Tuning a minibinder against a Vibrio DUF3990 domain-containing protein

Target, the DUF3990 domain-containing protein from Vibrio: MSKIFYHGSDDYLPPGTKLRNCVDYEGKWGAAGFYRGLEYHRPNKFTAHKDSVFLVKELEDLEYAGGGEEYTFLVVPKGDVTKHDMYWSTKVTELMDSGFCVESDVVKEAALKYWSGEASEAPAWEYMCKEAIVLRVFDWDVDSSLIKDARTVLEQKKILRREQTLCPS

Starting minibinder: SSLAEEIKDFIRELKFILRFGDLSGEEREELLEFIRAVRKLLRRLREKGSEEIRELFFISRDMVRERFRRFFN

Predicted starting complex, target first:
Amino acid sequence: MSKIFYHGSDDYLPPGTKLRNCVDYEGKWGAAGFYRGLEYHRPNKFTAHKDSVFLVKELEDLEYAGGGEEYTFLVVPKGDVTKHDMYWSTKVTELMDSGFCVESDVVKEAALKYWSGEASEAPAWEYMCKEAIVLRVFDWDVDSSLIKDARTVLEQKKILRREQTLCPS
Amino acid sequence: SSLAEEIKDFIRELKFILRFGDLSGEEREELLEFIRAVRKLLRRLREKGSEEIRELFFISRDMVRERFRRFFN
């Protein structure tokens, strides 16, 4: 599997880094419904979330992933990769937040669809592996109308400050 | 908390809205574009650090909160 994936991390990772789980996902996610529901029903053959590196294939899917926010890296997984639709992890969260216990059939059904790799009607794919190699940081080339508008407001504020400085007397 | 942590916390709030909110296609694309642009600001903050980036973030955050106010508070 030599396909290139994206990985989000709060830490800068130099090219060539062997990326393995170094995040305390139990601490980060241990109280969350998706984590509790998914891990309770995890078939033995799958790597636990706490031991995994999380990848996405499409940039659109990155925004649904639970990885770090600060950097996006291009990576290549080493070894086995499993594919899971985050729609089902969202469904598990919704069910548990609605009051269903982790043992309930509806939570179990959603969790097993996640582990089996079943596609929802609008899948958001995440990929799990034990190790990946960092290729490089990904640079976003994107505009936002909201950021553009905010820049306009900021430039107006700078002009007002400059005028006040030049005309204090 | 640091400015970087405030930015990351806000990104997480927006990702929650993307997953669970009832968004139009236009609203979804607008939020996705904003999140991507804010990640670029966060990276520039780590490389250079700037009061300008701080002001830009808080202005844009307030605009997003107003634009999507039905999901805040």
């Amino acid at each position: 599997m030599s396909k290139i994936f994206y990985h989000g991390s709060d830490d800068y990772l130099p090219p060539g880094t062997k990326l393995r789980n170094c995040v305390d996902y139990e601490g980060k996610w241990g109280a969350a419904g998706f984590y509790r529901g998914l891990e309770y029903h995890r078939p033995n053959k799958f790597t636990a979330h706490k031991d995994s590196v999380f990848l996405v294939k499409e940039l659109e899917d990155l925004e649904y992933a639970g990885g770090g926010e600060e950097y996006t890296f291009l990576v290549v997984p080493k070894g086995d990769v499993t594919k899971h639709d985050m729609y089902w992890s969202t469904k598990v969260t919704e069910l548990m937040d609605s009051g269903f216990c982790v043992e309930s059939d509806v939570v179990k059904e959603a969790a097993l669809k996640y582990w089996s790799g079943e596609a929802s009607e609008a899948p958001a794919w995440e990929y799990m592996c034990k190790e990946a190699i960092v290729l490089r940081v990904f640079d976003w080339d994107v505009d936002s109308s909201l950021i553009k508008d905010a820049r306009t407001v900021l430039e107006q504020k700078k002009i007002l400050r400059r005028e006040q400085t030049l005309c204090p007397s | 908390s640091s400015l970087a942590e405030e930015i990351k916390d806000f990104i997480r709030e927006l990702k929650f809205i993307l997953r669970f909110g009832d968004l139009s296609g236009e609203e979804r694309e607008e939020l996705l574009e904003f999140i991507r642009a804010v990640r670029k600001l966060l990276r520039r903050l780590r490389e250079k650090g700037s009061e300008e980036i701080r002001e830009l973030f808080f202005i844009s955050r307030d605009m997003v909160r107003e634009r999507f106010r039905r999901f805040f508070n």

Every structure and every effect on binding described here is computed rather than measured.

Round 1. R19→M is predicted to be strongly unfavorable for binding. In the binder's first helix, R19 hydrogen-bonds to target S89 and T90. Methionine packs against target Y64, M86 and T90 but cannot supply those bonds, which suggests that greasy contact is a poor substitute here. R19 stays.

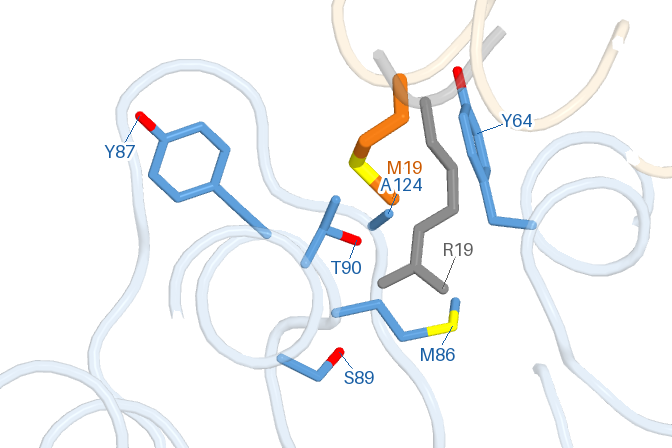
R19→M beside target Y64, M86, S89 and T90, with the old side chain gray, the new one orange and target residues blue. Dashes in these pictures mark polar contacts in a single prediction; the description keeps to bonds found in a majority of the models.

Round 2. Introduce I35→L and you get a decline in predicted binding. Both side chains rest against target E63 from helix 2, so the local contacts do not explain it. Isoleucine's branching may seat the binder better, since leucine loosens contacts along helix 1. The swap is dropped.

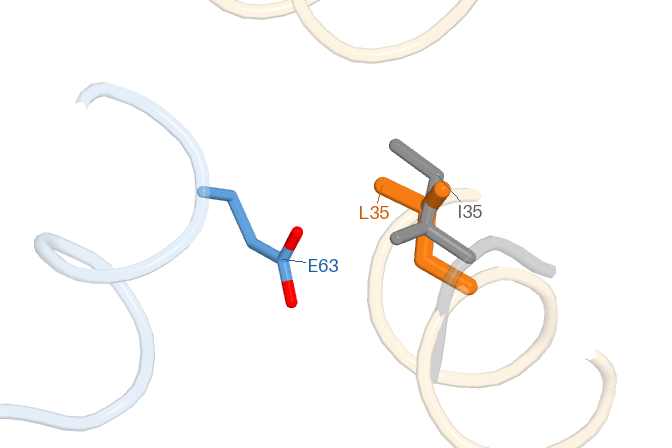
I35→L beside target E63.

Round 3. If you make F20→Y, predicted binding stays about put. F20, in helix 1, lies across target T90, T93 and E94. Tyrosine keeps T90 and E94, and its hydroxyl finds no hydrogen bond. Either ring seems adequate, and F20 remains.

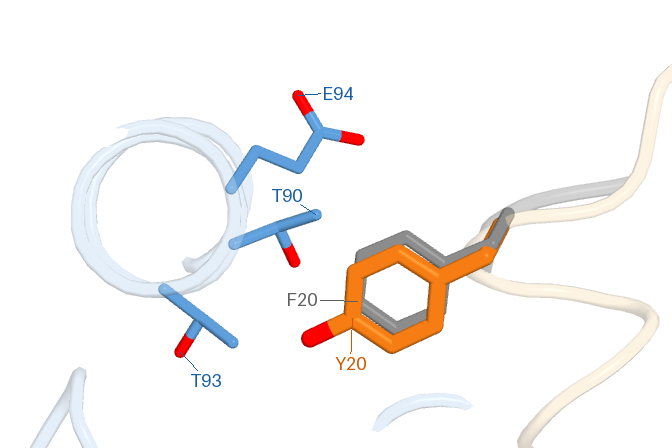
F20→Y beside target T90, T93 and E94.

Round 4. When K40→Q is modeled, the complex is stabilized. The lysine in helix 2 only grazes target W140, whereas glutamine nestles against target D141 and V142 and hydrogen-bonds to the V142 backbone. A shorter, neutral amide appears to suit this loop's exposed backbone. This variant becomes the parent sequence, the design that subsequent swaps build on.

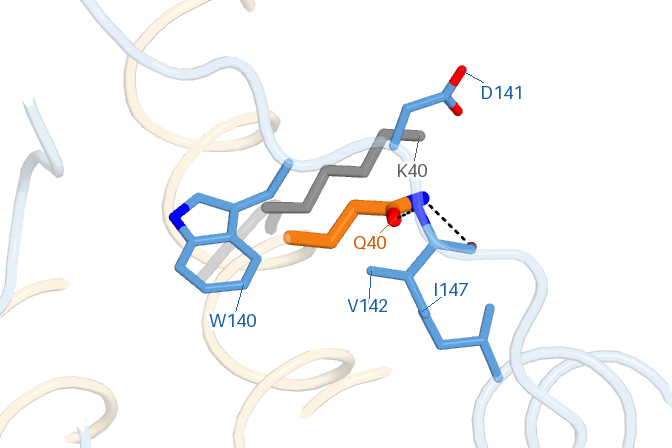
K40→Q beside target W140, D141, V142 and I147.

Round 5. Predicted binding under I59→L is severely impaired. From helix 3, both isomers touch target A150, V153 and L154, so the contacts give little account of so large a drop. Binder L18 and L32 lose contacts elsewhere, hinting that the altered shape shifts how the binder sits. I59 is retained.

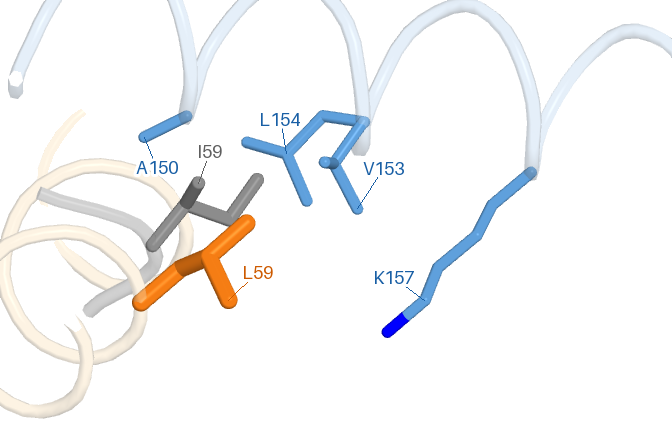
I59→L beside target A150, V153, L154 and K157.

Round 6. R19→M, now in the parent sequence carrying Q40, brings a large decrease in predicted binding. Methionine touches target Y64 and T90 but again forfeits the hydrogen bonds to S89 and T90. Seeing this in both backgrounds strengthens the case for arginine's polar tip, and R19 stays.

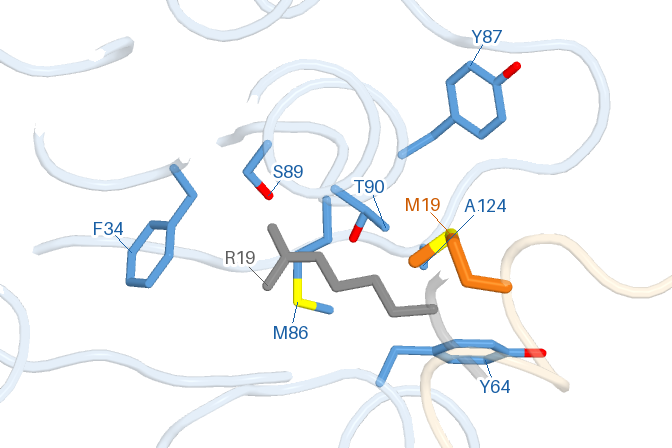
R19→M beside target Y64, M86, S89 and T90.

Round 7. D22→K is favorable in the prediction. D22, in the loop after helix 1, has no lasting contact with the target, while lysine forms a salt bridge with target E94. Putting a long, positive side chain near that acid probably explains the gain. K22 joins the parent sequence.

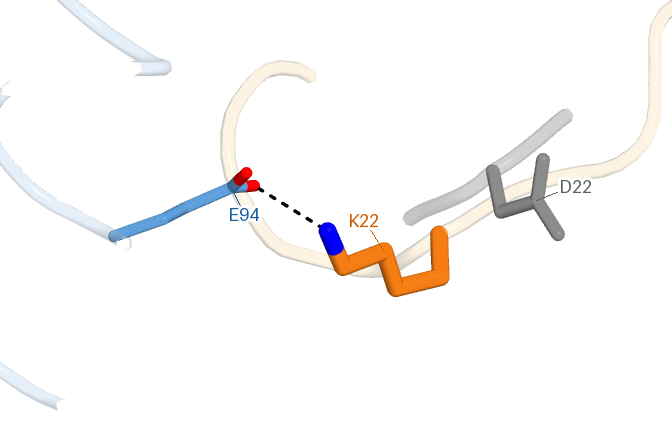
D22→K beside target E94.

Round 8. Introduce R36→Q and you get no real shift in predicted binding. The helix 2 arginine merely brushes target E60, E63 and V142. Glutamine hydrogen-bonds to target E63 and W140, but binder R19 loses its bond to the target M86 backbone, so the effects may cancel. The parent sequence is unchanged.

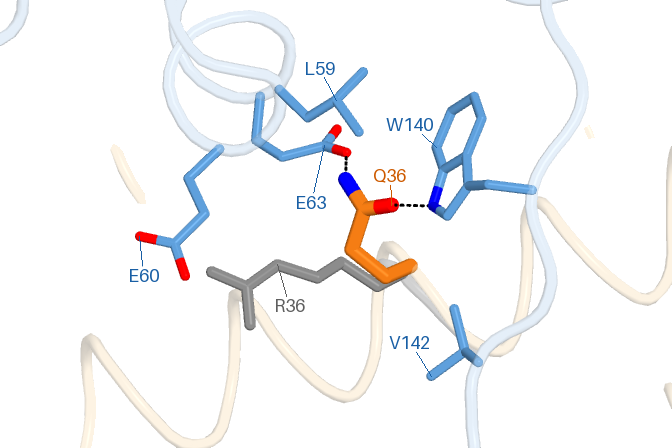
R36→Q beside target E60, E63, W140 and V142.

Round 9. If you make S60→V, computed binding holds roughly steady. Serine and valine both meet target L146 from helix 3. A more hydrophobic residue might seem to suit a leucine neighbor, but valine finds no new partner, and binder A37 and M63 each give up some packing. S60 is kept.

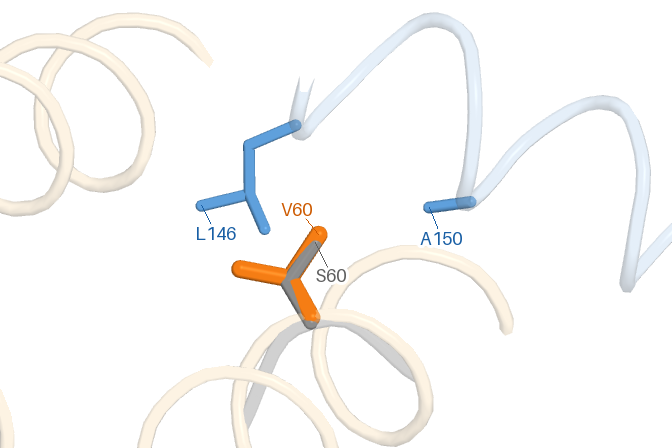
S60→V beside target L146 and A150.

Round 10. When R44→Y is modeled, the complex is essentially unaffected. R44, in helix 2, forms a salt bridge with target D141 but also sits near the like charge of target R151. Tyrosine only skims D141, plausibly shedding an attraction and a repulsion together. It is not adopted.

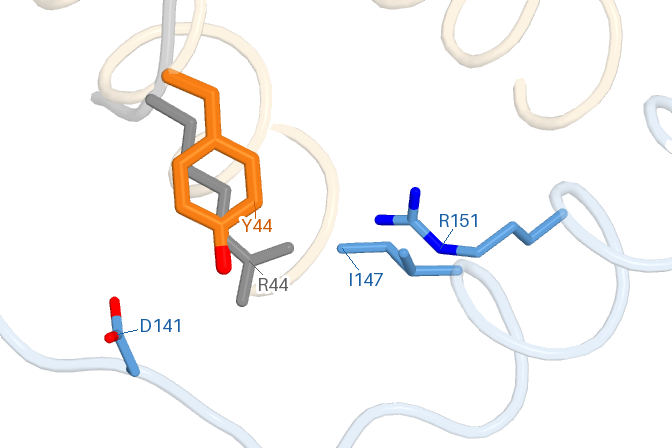
R44→Y beside target D141, I147 and R151.

Round 11. Predicted binding under F16→Y is preserved. Neither ring at this helix 1 position makes steady contact with the target, so the added hydroxyl has little chance to matter. F16 stays.

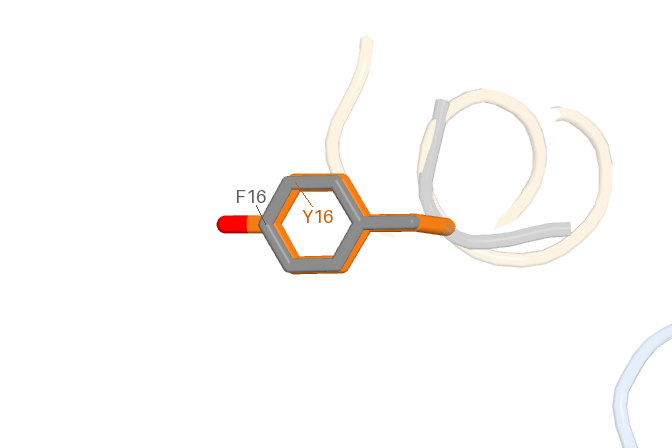
F16→Y, with no target residue close enough to draw.

Round 12. S50→E, S60→V and V64→I together produce little change in predicted binding. Binder position 50 is in a loop and engages the target with neither side chain. Positions 60 and 64, in helix 3, touch target L146 before and after, so extra bulk there seems to buy nothing. None is carried forward.

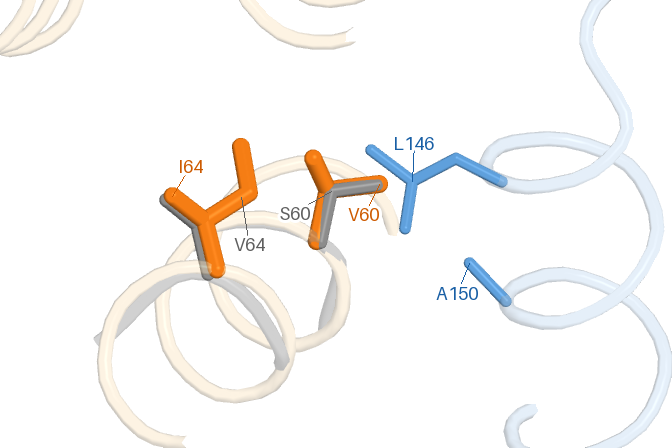
S60→V and V64→I beside target L146 and A150.

Round 13. K15→Q, R43→Y and V64→L are jointly unfavorable for predicted binding. In helix 1, Q15 gains a hydrogen bond to target E63 but loses lysine's salt bridge with E69 and its bond to the A65 backbone. Binder Y43 still packs on target D139 and W140 but lacks arginine's bond to the W140 backbone, and binder L64 scarcely reaches target L146. Several R19 hydrogen bonds also disappear. The lost polar contacts are a likely cause, though no single swap can be blamed. All are discarded.

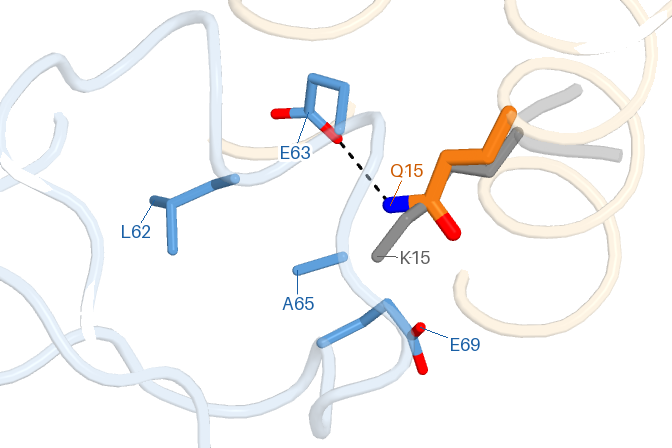
K15→Q beside target L62, E63, A65 and E69.

Round 14. Introduce R19→Y, A37→I and E55→D and you get a steep decline in predicted binding, with no reliable placement on the target. In the parent sequence, R19 hydrogen-bonds to target S89, T90 and nearby backbone, A37 tucks against target L146 and I147, and E55 pairs with target R161. Lost bonds, crowding and a shorter reach could each contribute. The set is rejected.

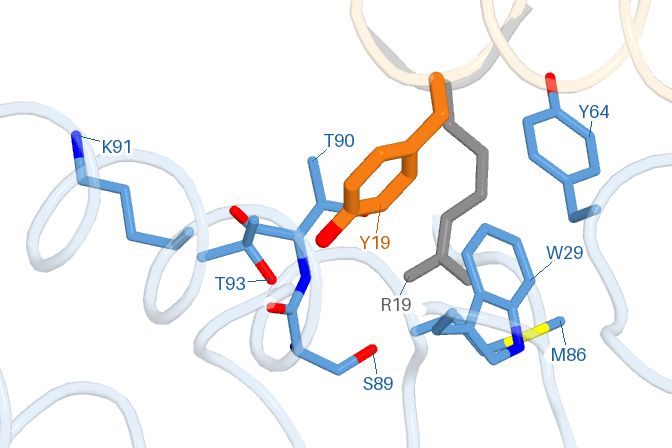
R19→Y, laid onto the parent sequence's pose, beside target Y64, M86, S89 and T90.

Round 15. If you make F34→N, R36→Q and R44→M, all in helix 2, predicted binding goes up. N34 keeps contact with target L146, and Q36 packs on target W140. M44 gives up the salt bridge with target D141 but removes a positive charge near R151. Elsewhere, binder R12 pairs with target E69, and binder R39 settles against target L62 and E63. R36→Q alone was neutral, as was removing the charge with R44→Y, so the credit belongs to the combination. It becomes the parent sequence.

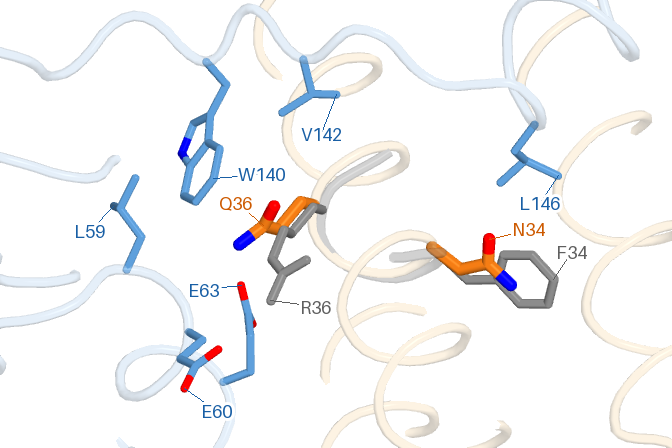
R36→Q and F34→N beside target E60, E63, W140, V142 and L146.

Round 16. When A37→P is modeled, the complex is destabilized. Proline keeps alanine's contacts with target L146 and I147 and adds V142 and S144. However, it lacks the backbone NH that a helix relies on, and may strain helix 2, where binder R39 and Q40 lose some packing. A37 stays.

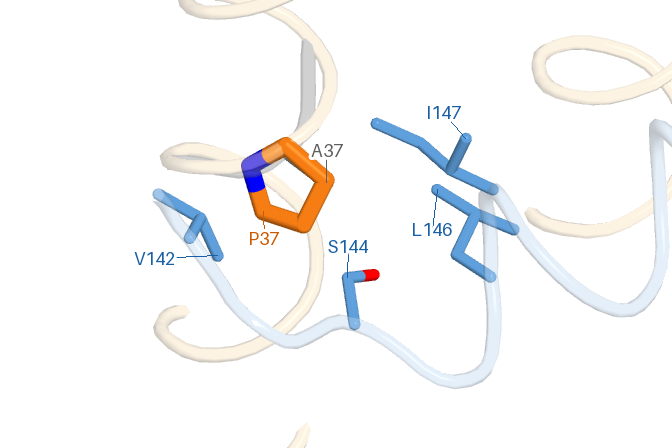
A37→P beside target V142, S144, L146 and I147.

Round 17. Predicted binding under K15→N, F20→L and E55→K is badly impaired, and no trustworthy pose emerges. The swaps remove the lysine that pairs with target E69, replace the ring lying on target T90, T93 and E94, and turn the acidic partner of target R161 positive. Any of these could matter, and none is kept.

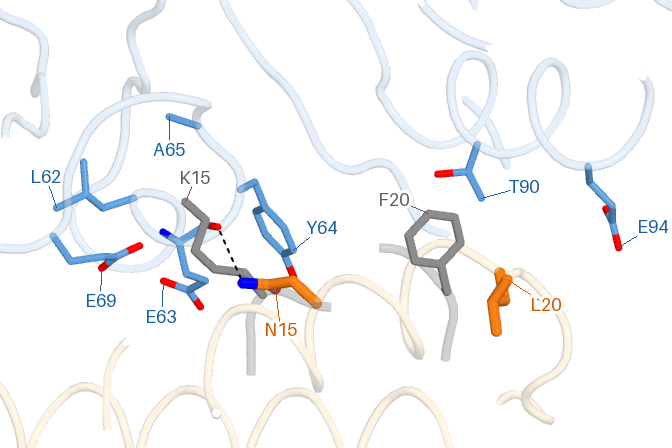
K15→N and F20→L beside target E63, A65, E69, T90 and E94.

Round 18. R19→A, A37→G and E52→M cause a large decrease in predicted binding. The binder adopts a different pose, in which none of the new residues steadily touches the target. Gone are R19's hydrogen bonds, A37's packing and the salt bridge from E52, in helix 3, to target K158. Glycine may also loosen helix 2, but the effects cannot be separated. The parent sequence stands.

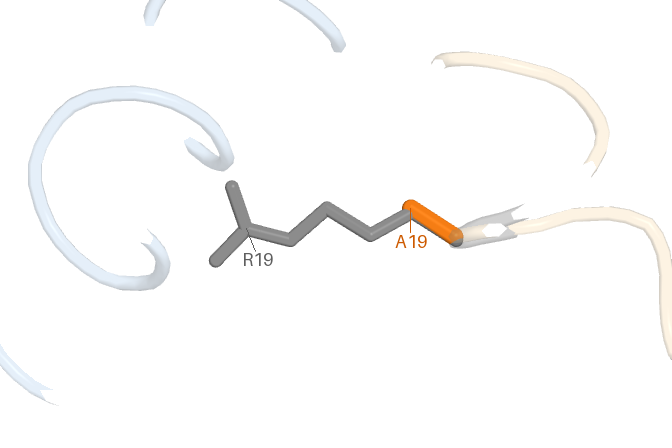
R19→A, with the old binder laid onto the new pose and no target residue close enough to draw.

The best design is the one from round 15, carrying D22→K, F34→N, R36→Q, K40→Q and R44→M. It is predicted to bind far better than the start, with a confidently modeled interface.

Final minibinder: SSLAEEIKDFIRELKFILRFGKLSGEEREELLENIQAVRQLLRMLREKGSEEIRELFFISRDMVRERFRRFFN

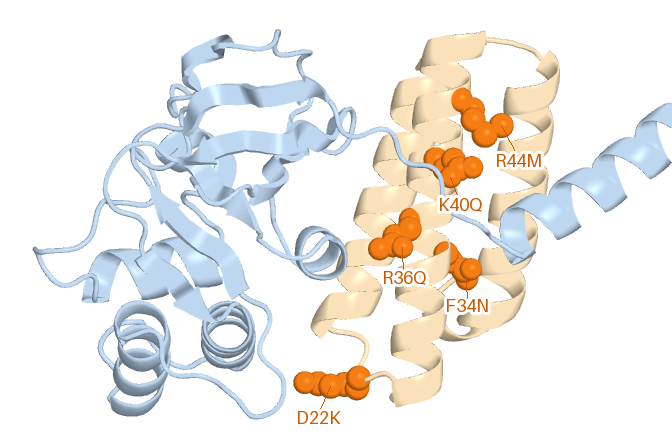
The final complex, with the target pale blue, the binder pale orange and side chains that differ from the start as orange spheres.

Around binder helix 1, the predictions favor long, positive side chains: R19 hydrogen-bonding to target S89 and T90, K22 pairing with E94, and K8, R12 and K15 facing the acidic D10, E69 and E70. The evidence is firmest for R19 and K22. Binder position 20 accepts either aromatic ring tried.

In helix 2, they favor glutamine at 40 to bond with the backbone around target V142, isoleucine at 35 against target E63, and a small, helix-friendly alanine at 37 against target L146 and I147. N34, Q36 and M44 are supported as a group. In helix 3, they favor I59 on the hydrophobic patch of target A150, V153 and L154, flanked by acidic E52 and E55 facing target K158 and R161, although neither acid was tested alone.

The predictions argue against giving up R19, putting proline at 37, or treating leucine as interchangeable with isoleucine at 35 or 59. Added bulk at binder positions 60 and 64 offers no computed gain.